Designing an antibody Fv against ribosomal protein uS17

The surface this antibody covers is a patch of strands and a neighbouring loop, mixing charged and hydrophobic side chains, on small ribosomal subunit protein uS17 from Candidatus Giovannonibacteria. All structures and binding effects here come from computer prediction, not from experiment.

Target: MEKNKRPKIFRGKVASDRMTKTRVILIERYKKVPKYGKYIKISKKVKAHDEEGKYREGDRVEIQEVSPMSRDKRWKIIRLIERPLVADEVLTVTAEVPARGEEKA

Starting Fv: VH: QVQLVQSGGGVVQPRRSLRLSCAASGFFFDERDMHWVRQAPGKGLEWVAVIKIFGGDTYYADSVKGRFTVSRDNSKNTLYLQMNSLRAEDTSVYYCARAALRLKSSSYYGYIFDTWGQGTLVTVSS VL: QPVLTQPPSASGSPGQRVTISCSGSSSNIGSGKVNWYQQLPGTAPKLLIYSNSRRPSGVPDRFSGSKSGTSASLAISGLQSEDEAVYYCAASDKSRDYETVFGGGTKLTVL

Backbone model:
Amino acid sequence: MEKNKRPKIFRGKVASDRMTKTRVILIERYKKVPKYGKYIKISKKVKAHDEEGKYREGDRVEIQEVSPMSRDKRWKIIRLIERPLVADEVLTVTAEVPARGEEKA
Amino acid sequence: QVQLVQSGGGVVQPRRSLRLSCAASGFFFDERDMHWVRQAPGKGLEWVAVIKIFGGDTYYADSVKGRFTVSRDNSKNTLYLQMNSLRAEDTSVYYCARAALRLKSSSYYGYIFDTWGQGTLVTVSS
Amino acid sequence: QPVLTQPPSASGSPGQRVTISCSGSSSNIGSGKVNWYQQLPGTAPKLLIYSNSRRPSGVPDRFSGSKSGTSASLAISGLQSEDEAVYYCAASDKSRDYETVFGGGTKLTVL
Repeated sequence: MEKNKRPKIFRGKVASDRMTKTRVILIERYKKVPKYGKYIKISKKVKAHDEEGKYREGDRVEIQEVSPMSRDKRWKIIRLIERPLVADEVLTVTAEVPARGEEKA
Repeated sequence: QVQLVQSGGGVVQPRRSLRLSCAASGFFFDERDMHWVRQAPGKGLEWVAVIKIFGGDTYYADSVKGRFTVSRDNSKNTLYLQMNSLRAEDTSVYYCARAALRLKSSSYYGYIFDTWGQGTLVTVSS
Repeated sequence: QPVLTQPPSASGSPGQRVTISCSGSSSNIGSGKVNWYQQLPGTAPKLLIYSNSRRPSGVPDRFSGSKSGTSASLAISGLQSEDEAVYYCAASDKSRDYETVFGGGTKLTVL
């Protein structure tokens, strides 16, 4: 009856808004390296659906896992968290996203 | 919308303690270094402390080192300042401030405070 | 004494241009970037200029910043009555980059 899994929700940054109803989302996390107690930045790019085309590069958003809409698109943007006032050049993201994975975050 | 909402101020006697709170909303709190800045009545701004996102490293102005402790609870999106052994010269409006994100390839030194709380007055008097 | 030196006051009439100086040293302004904060009466500071000359979204282009050597300058053109505020420059010392140092503030009066 109830098939029940809650869809995963992640935080991300809109890295590209060039497509009509698709946004490239950068998901970043920081992970402690056990040996040194230092942190590294881990990042991944995904494609997320933006039905109304309203999210822009630089936006901080929440994305929700959905049934695949295409081979590359398994997410939708569900909420704007922040549109930063400080220019993206100060906030430039430089890490490359690894190949698309199937792991849960 | 990004907000920092402060609480916990008041009038206290010297050598007593007080804890300030700064509740954050509208941004990813756990990704930002957070600061305290104070302003004595009629005076300028003075940096007090920072707590960083990694390992929770903290740094303090010499005037408060050993007496004040900055902390954060990322599950509650809240920044704290524990102020012990208060002195009359600690009388100030205390602001929390959010640091802008740093560029990876930048040799930028220092912080940009892109969001400030409304301020909380602490008065230390007998 | 503040680490960064600003004039304690400045004034101008509506429509005029005023400048506010900020003098530091090789270890702070000379080595890094300068930010400016506006504090309107009875309110918290607000970021006005960052990284010497950049404006946050929502700050009018009549506010501009510059840096030369160990000094920085904030310019306000087309002065308006709502610009009456205290303006602070800020930078970090090279030896303690976690710490922000502020100028003493400049109280701008619009005549």

Numbering is sequential along each chain. Antibody residues carry VH or VL; unprefixed residues are the target's. Each round starts from the best design so far and is compared with it.

1. What do VH F28L and VH K104I do together? The design is predicted to bind far worse and is dropped. VH F28, in CDR-H1, rests against R11, R60 and I81, while VH K104, in CDR-H3, has no stable contact. The mutant cannot be placed reliably on the target. Losing the ring is a plausible cause, but neither mutation is isolated.

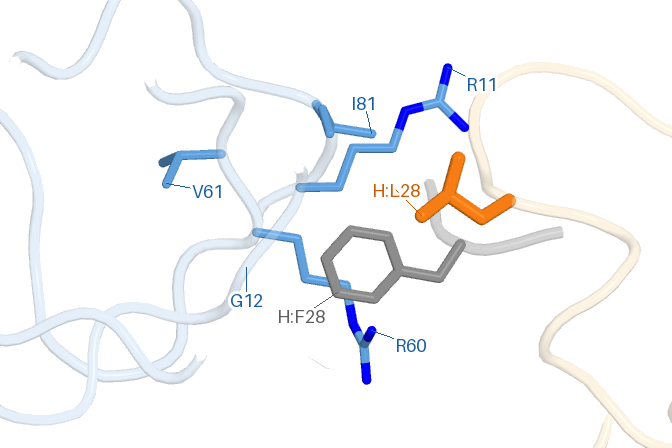
VH F28L near R11, R60 and I81, with the old side chain gray, the new one orange and target residues blue. The close-ups each come from a single predicted structure, whose polar contacts are dashed; the text goes by what most predictions agree on, which may be fewer bonds.

2. How does VH L101E in CDR-H3 fare? It is predicted to bind better and is carried forward. The leucine only grazes K13, R60 and L91, whereas glutamate forms salt bridges with K13 and R60. These probably outweigh its proximity to acidic E28 and D88. As the antibody shifts, VH I53 meets Y30 and VL R54 loses its salt bridge with E89.

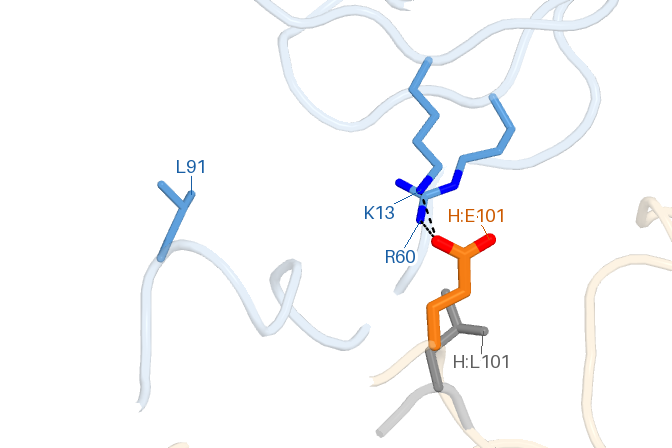
VH L101E with K13, R60 and L91.

3. What follows from VH F28A? Predicted binding is worse, so phenylalanine stays. Alanine touches R11 but loses R60 and I81. A new salt bridge between VH E31 and R60 apparently cannot replace the ring's packing.

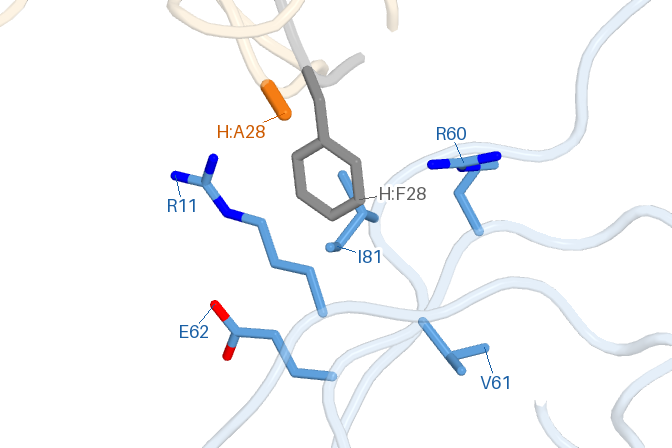
VH F28A with R11, R60 and I81.

4. And VH F28W? This design is predicted to bind better and becomes the best so far. Tryptophan keeps R11, R60 and I81 and also reaches G12. Its broad indole ring probably covers more of the isoleucine and the long arginine side chains.

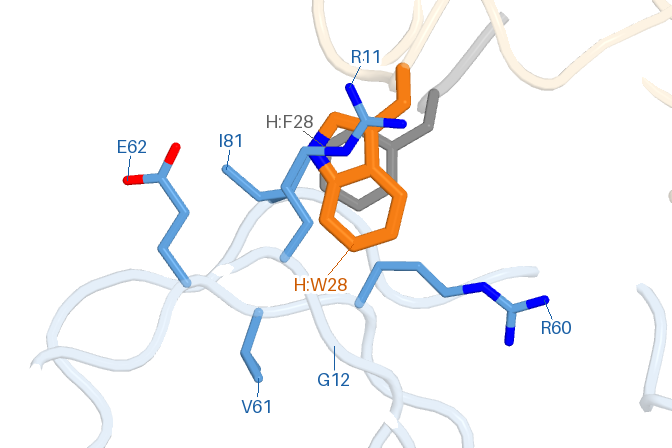
VH F28W with R11, G12, R60 and I81.

5. What happens with VH W28F plus VL T100N? The pair is predicted to bind worse and is discarded. Phenylalanine holds R11 and I81 but gives up G12 and R60. VL position 100, in CDR-L3, has no lasting contact either way, so undoing round 4 is the likelier cause.

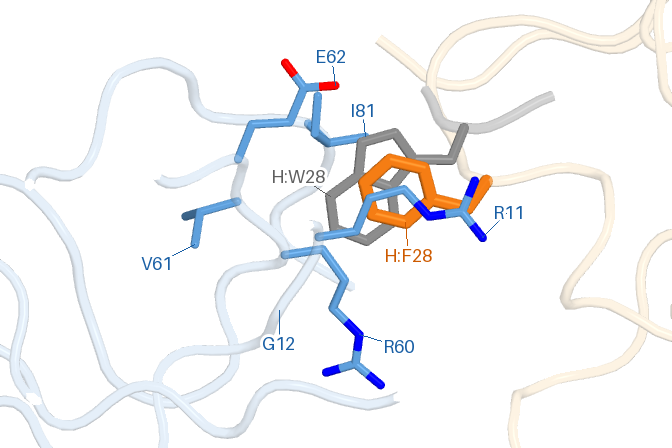
VH W28F with R11, G12, R60 and I81.

6. What is the effect of VH F54I in CDR-H2? Predicted binding is about the same, and phenylalanine remains. Both side chains lie against Y30 and Y39, suggesting that hydrophobic bulk serves here with or without a ring.

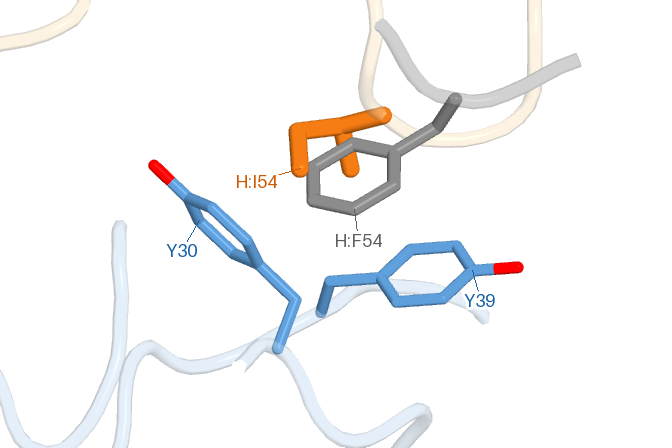
VH F54I with Y30 and Y39, the old binder overlaid on the new pose.

7. Where does the framework mutation VL Y50L lead? It is predicted to bind worse and is not kept. Tyrosine lies against V86 and hydrogen-bonds to the backbone of A87. Leucine only brushes V86 and has no hydroxyl, which probably loosens the hold on this loop.

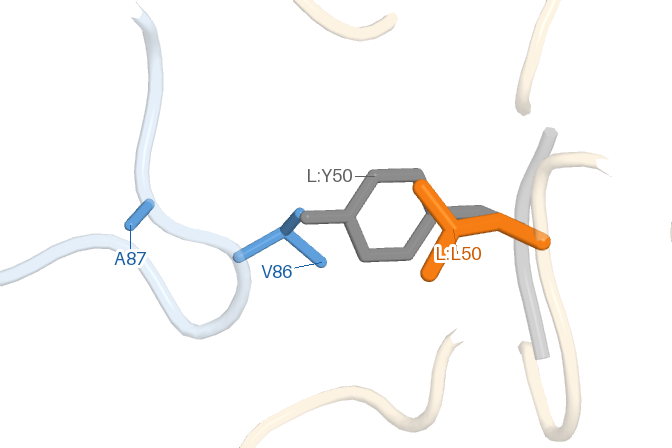
VL Y50L with V86 and A87.

8. What about VH S105R in CDR-H3? The prediction is essentially unchanged, so serine stays. Serine skims E103 and K104 in the target's tail, and arginine skims E102. The added charge finds no firm partner.

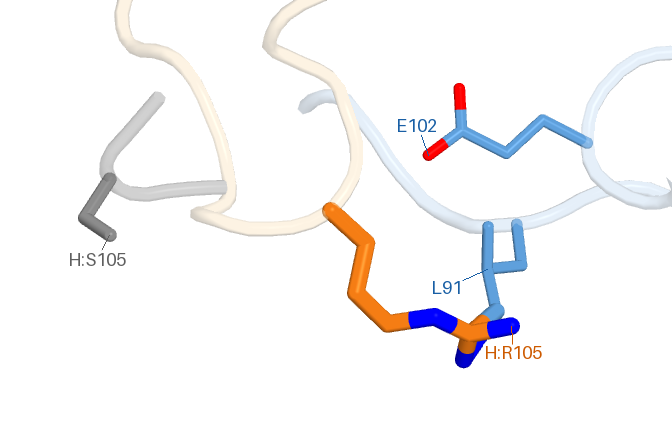
VH S105R with L91 and E102, the old binder overlaid on the new pose.

9. How do VH W28Y and VH K104F fare together? They are predicted to bind far worse and are dropped. Tyrosine keeps R11 and I81 and hydrogen-bonds to E62, but loses G12 and R60. VH F104 makes only glancing contact with K41. As in round 1, both positions change, so either could be responsible.

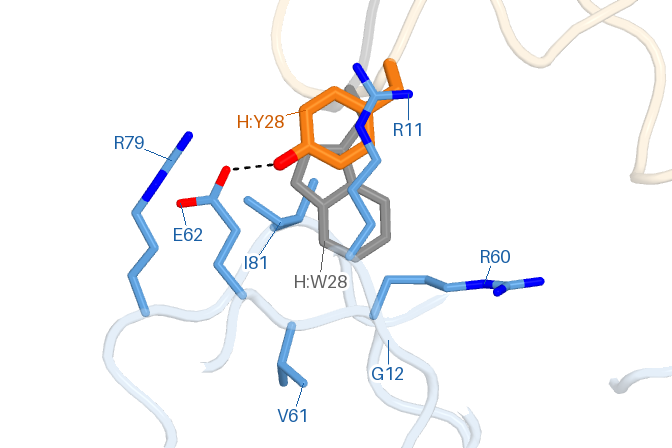
VH W28Y with R11, G12, R60, E62 and I81.

10. What comes of VH I53H with VH S105R? Predicted binding stays about level, and neither is adopted. In CDR-H2, histidine replaces isoleucine's packing against Y30 with a hydrogen bond to it, perhaps an even trade. The arginine merely grazes E96.

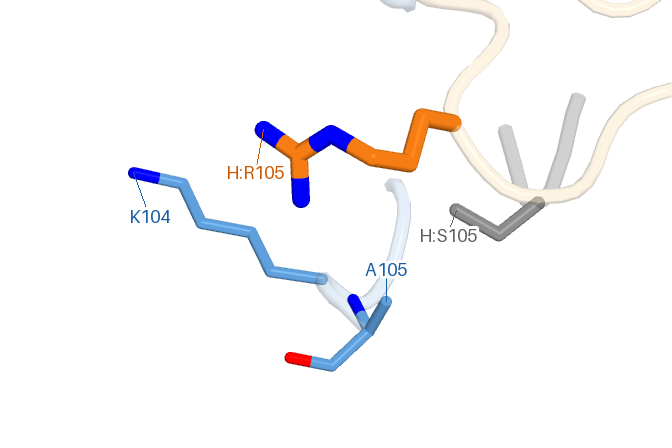
VH S105R with target K104 and A105, the old binder overlaid on the new pose.

11. What does VH W28Q do? Binding is predicted to be far worse, and tryptophan stays. The indole's contacts with R11, G12, R60 and I81 give way to a complex with no dependable arrangement. This single mutation suggests that a flexible, polar side chain cannot stand in for the ring.

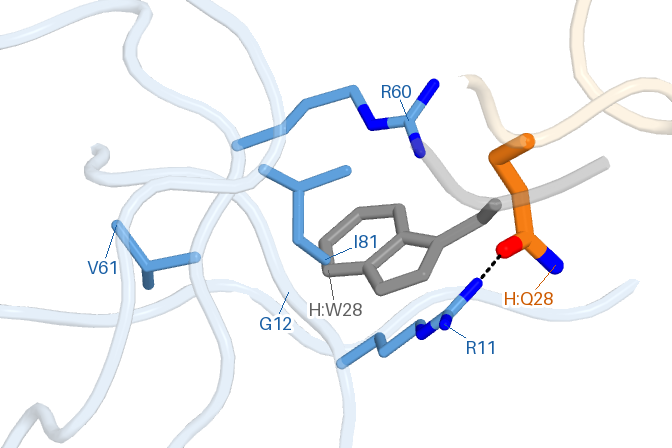
VH W28Q with R11, G12, R60 and I81.

12. How does VH S105R fare alongside VH Y108G? No real change in binding is predicted, and the pair is set aside. The arginine makes no lasting contact, nor does either residue at VH position 108. This part of CDR-H3 seems to contribute little.

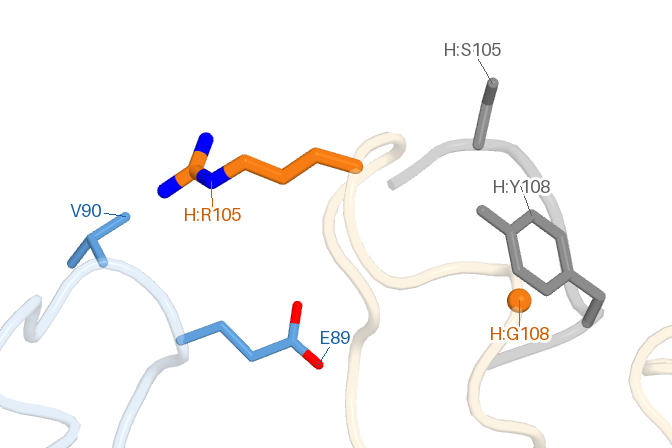
VH S105R and VH Y108G with E89 and V90, the old binder overlaid on the new pose.

13. What results from VH E31W with VL S51N? The pair is predicted to bind better, and both are carried forward. In CDR-H1, glutamate's salt bridge with R11 gives way to a tryptophan spread across R11, E28, R29 and Y30. In CDR-L2, serine's hydrogen bond to E89 becomes a faint asparagine contact. VH E101 also switches from K13 to K41, and VH W28 leaves G12. The wider packing may explain the gain, though neither mutation is tried alone.

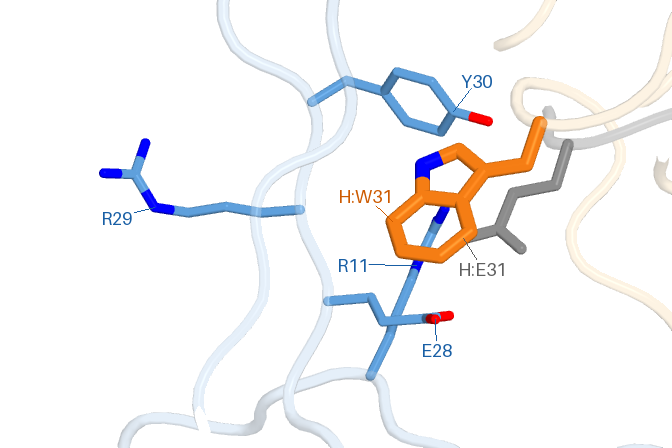
VH E31W with R11, E28, R29 and Y30.

14. And VH W31F? It is predicted to bind far worse, so tryptophan remains. Phenylalanine retains only Y30, losing R11, E28 and R29, while VH E101 returns from K41 to K13. The smaller ring apparently cannot span this patch.

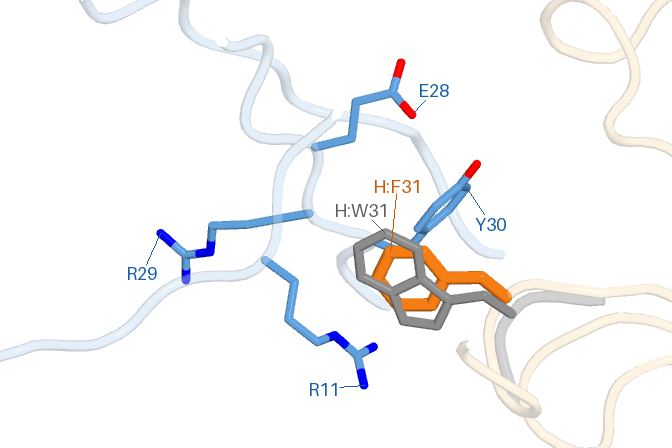
VH W31F with R11, E28, R29 and Y30.

15. What do VH W28E and VH D114Y do together? Predicted binding is far worse, and both are discarded. Beforehand, the tryptophan covers R11, R60, V61 and I81, and VH D114 in CDR-H3 grazes V86. Afterwards, the antibody has no reliable placement. Round 11 makes the lost indole a likely cause, though VH D114Y may contribute.

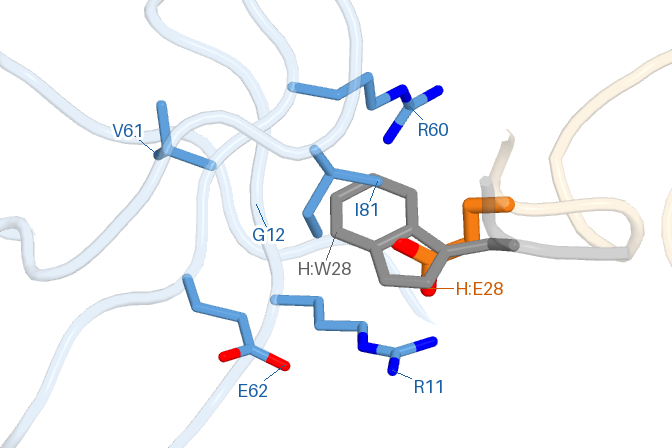
VH W28E with R11, R60, V61 and I81.

16. How does VH F27K in CDR-H1 turn out? It is predicted to bind far worse and is not kept. Phenylalanine only brushes I81 and E82; lysine forms a salt bridge with E62 but sits near positively charged R79. The antibody shifts, with VH W28 losing R60 and V61, and VH V2 losing E82. The phenylalanine may help shape the loop that presents VH W28.

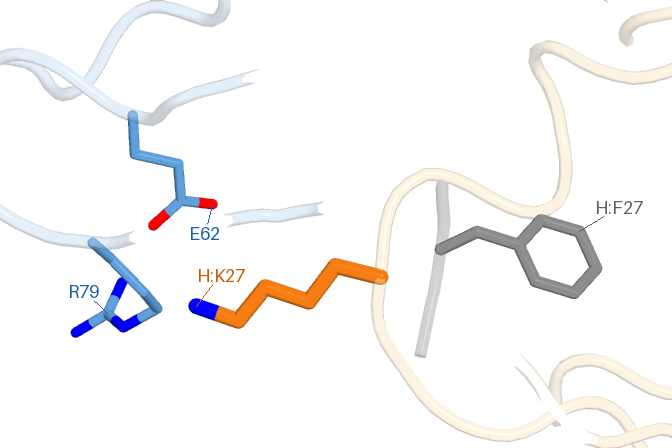
VH F27K with E62 and R79, the old binder overlaid on the new pose.

The best design overall comes from round 13 and carries VH F28W, VH E31W, VH L101E and VL S51N. It is predicted to bind far better than the starting Fv, with a confidently modelled interface.

Final Fv: VH: QVQLVQSGGGVVQPRRSLRLSCAASGFWFDWRDMHWVRQAPGKGLEWVAVIKIFGGDTYYADSVKGRFTVSRDNSKNTLYLQMNSLRAEDTSVYYCARAAERLKSSSYYGYIFDTWGQGTLVTVSS VL: QPVLTQPPSASGSPGQRVTISCSGSSSNIGSGKVNWYQQLPGTAPKLLIYNNSRRPSGVPDRFSGSKSGTSASLAISGLQSEDEAVYYCAASDKSRDYETVFGGGTKLTVL

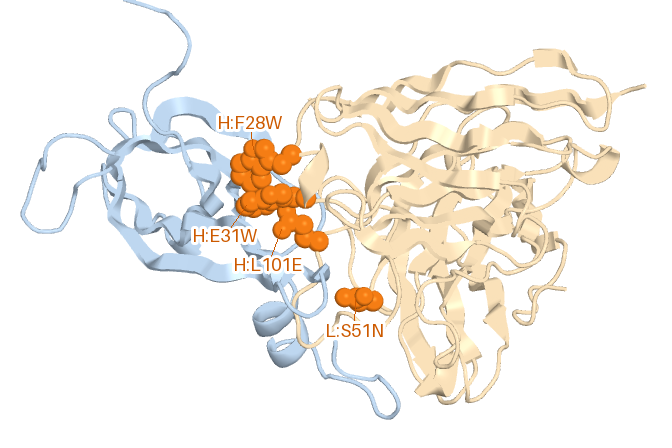
The final complex, with the target pale blue, the binder pale orange and side chains that differ from the start as orange spheres.

For this target, the predictions favor two tryptophans in CDR-H1: VH W28 over R11, R60, V61 and I81, and VH W31 over R11, E28, R29 and Y30. They also favor an acid at VH position 101, paired with R60 and a nearby lysine, and VL Y50 holding V86 and the A87 backbone. Against Y30 and Y39, either phenylalanine or isoleucine serves at VH position 54.

Other contacts are present but never mutated: salt bridges from VH D30 to R11, VH D57 to K38, and VH R32 and VH R98 to E82, along with VL P56 and VL S57 against L85.

The predictions argue against smaller or polar replacements for VH W28, phenylalanine at VH position 31, leucine at VL position 50 and lysine at VH position 27. Arginine at VH position 105 brings no predicted gain, and both designs that replace VH K104 fare poorly, although its own role remains unresolved.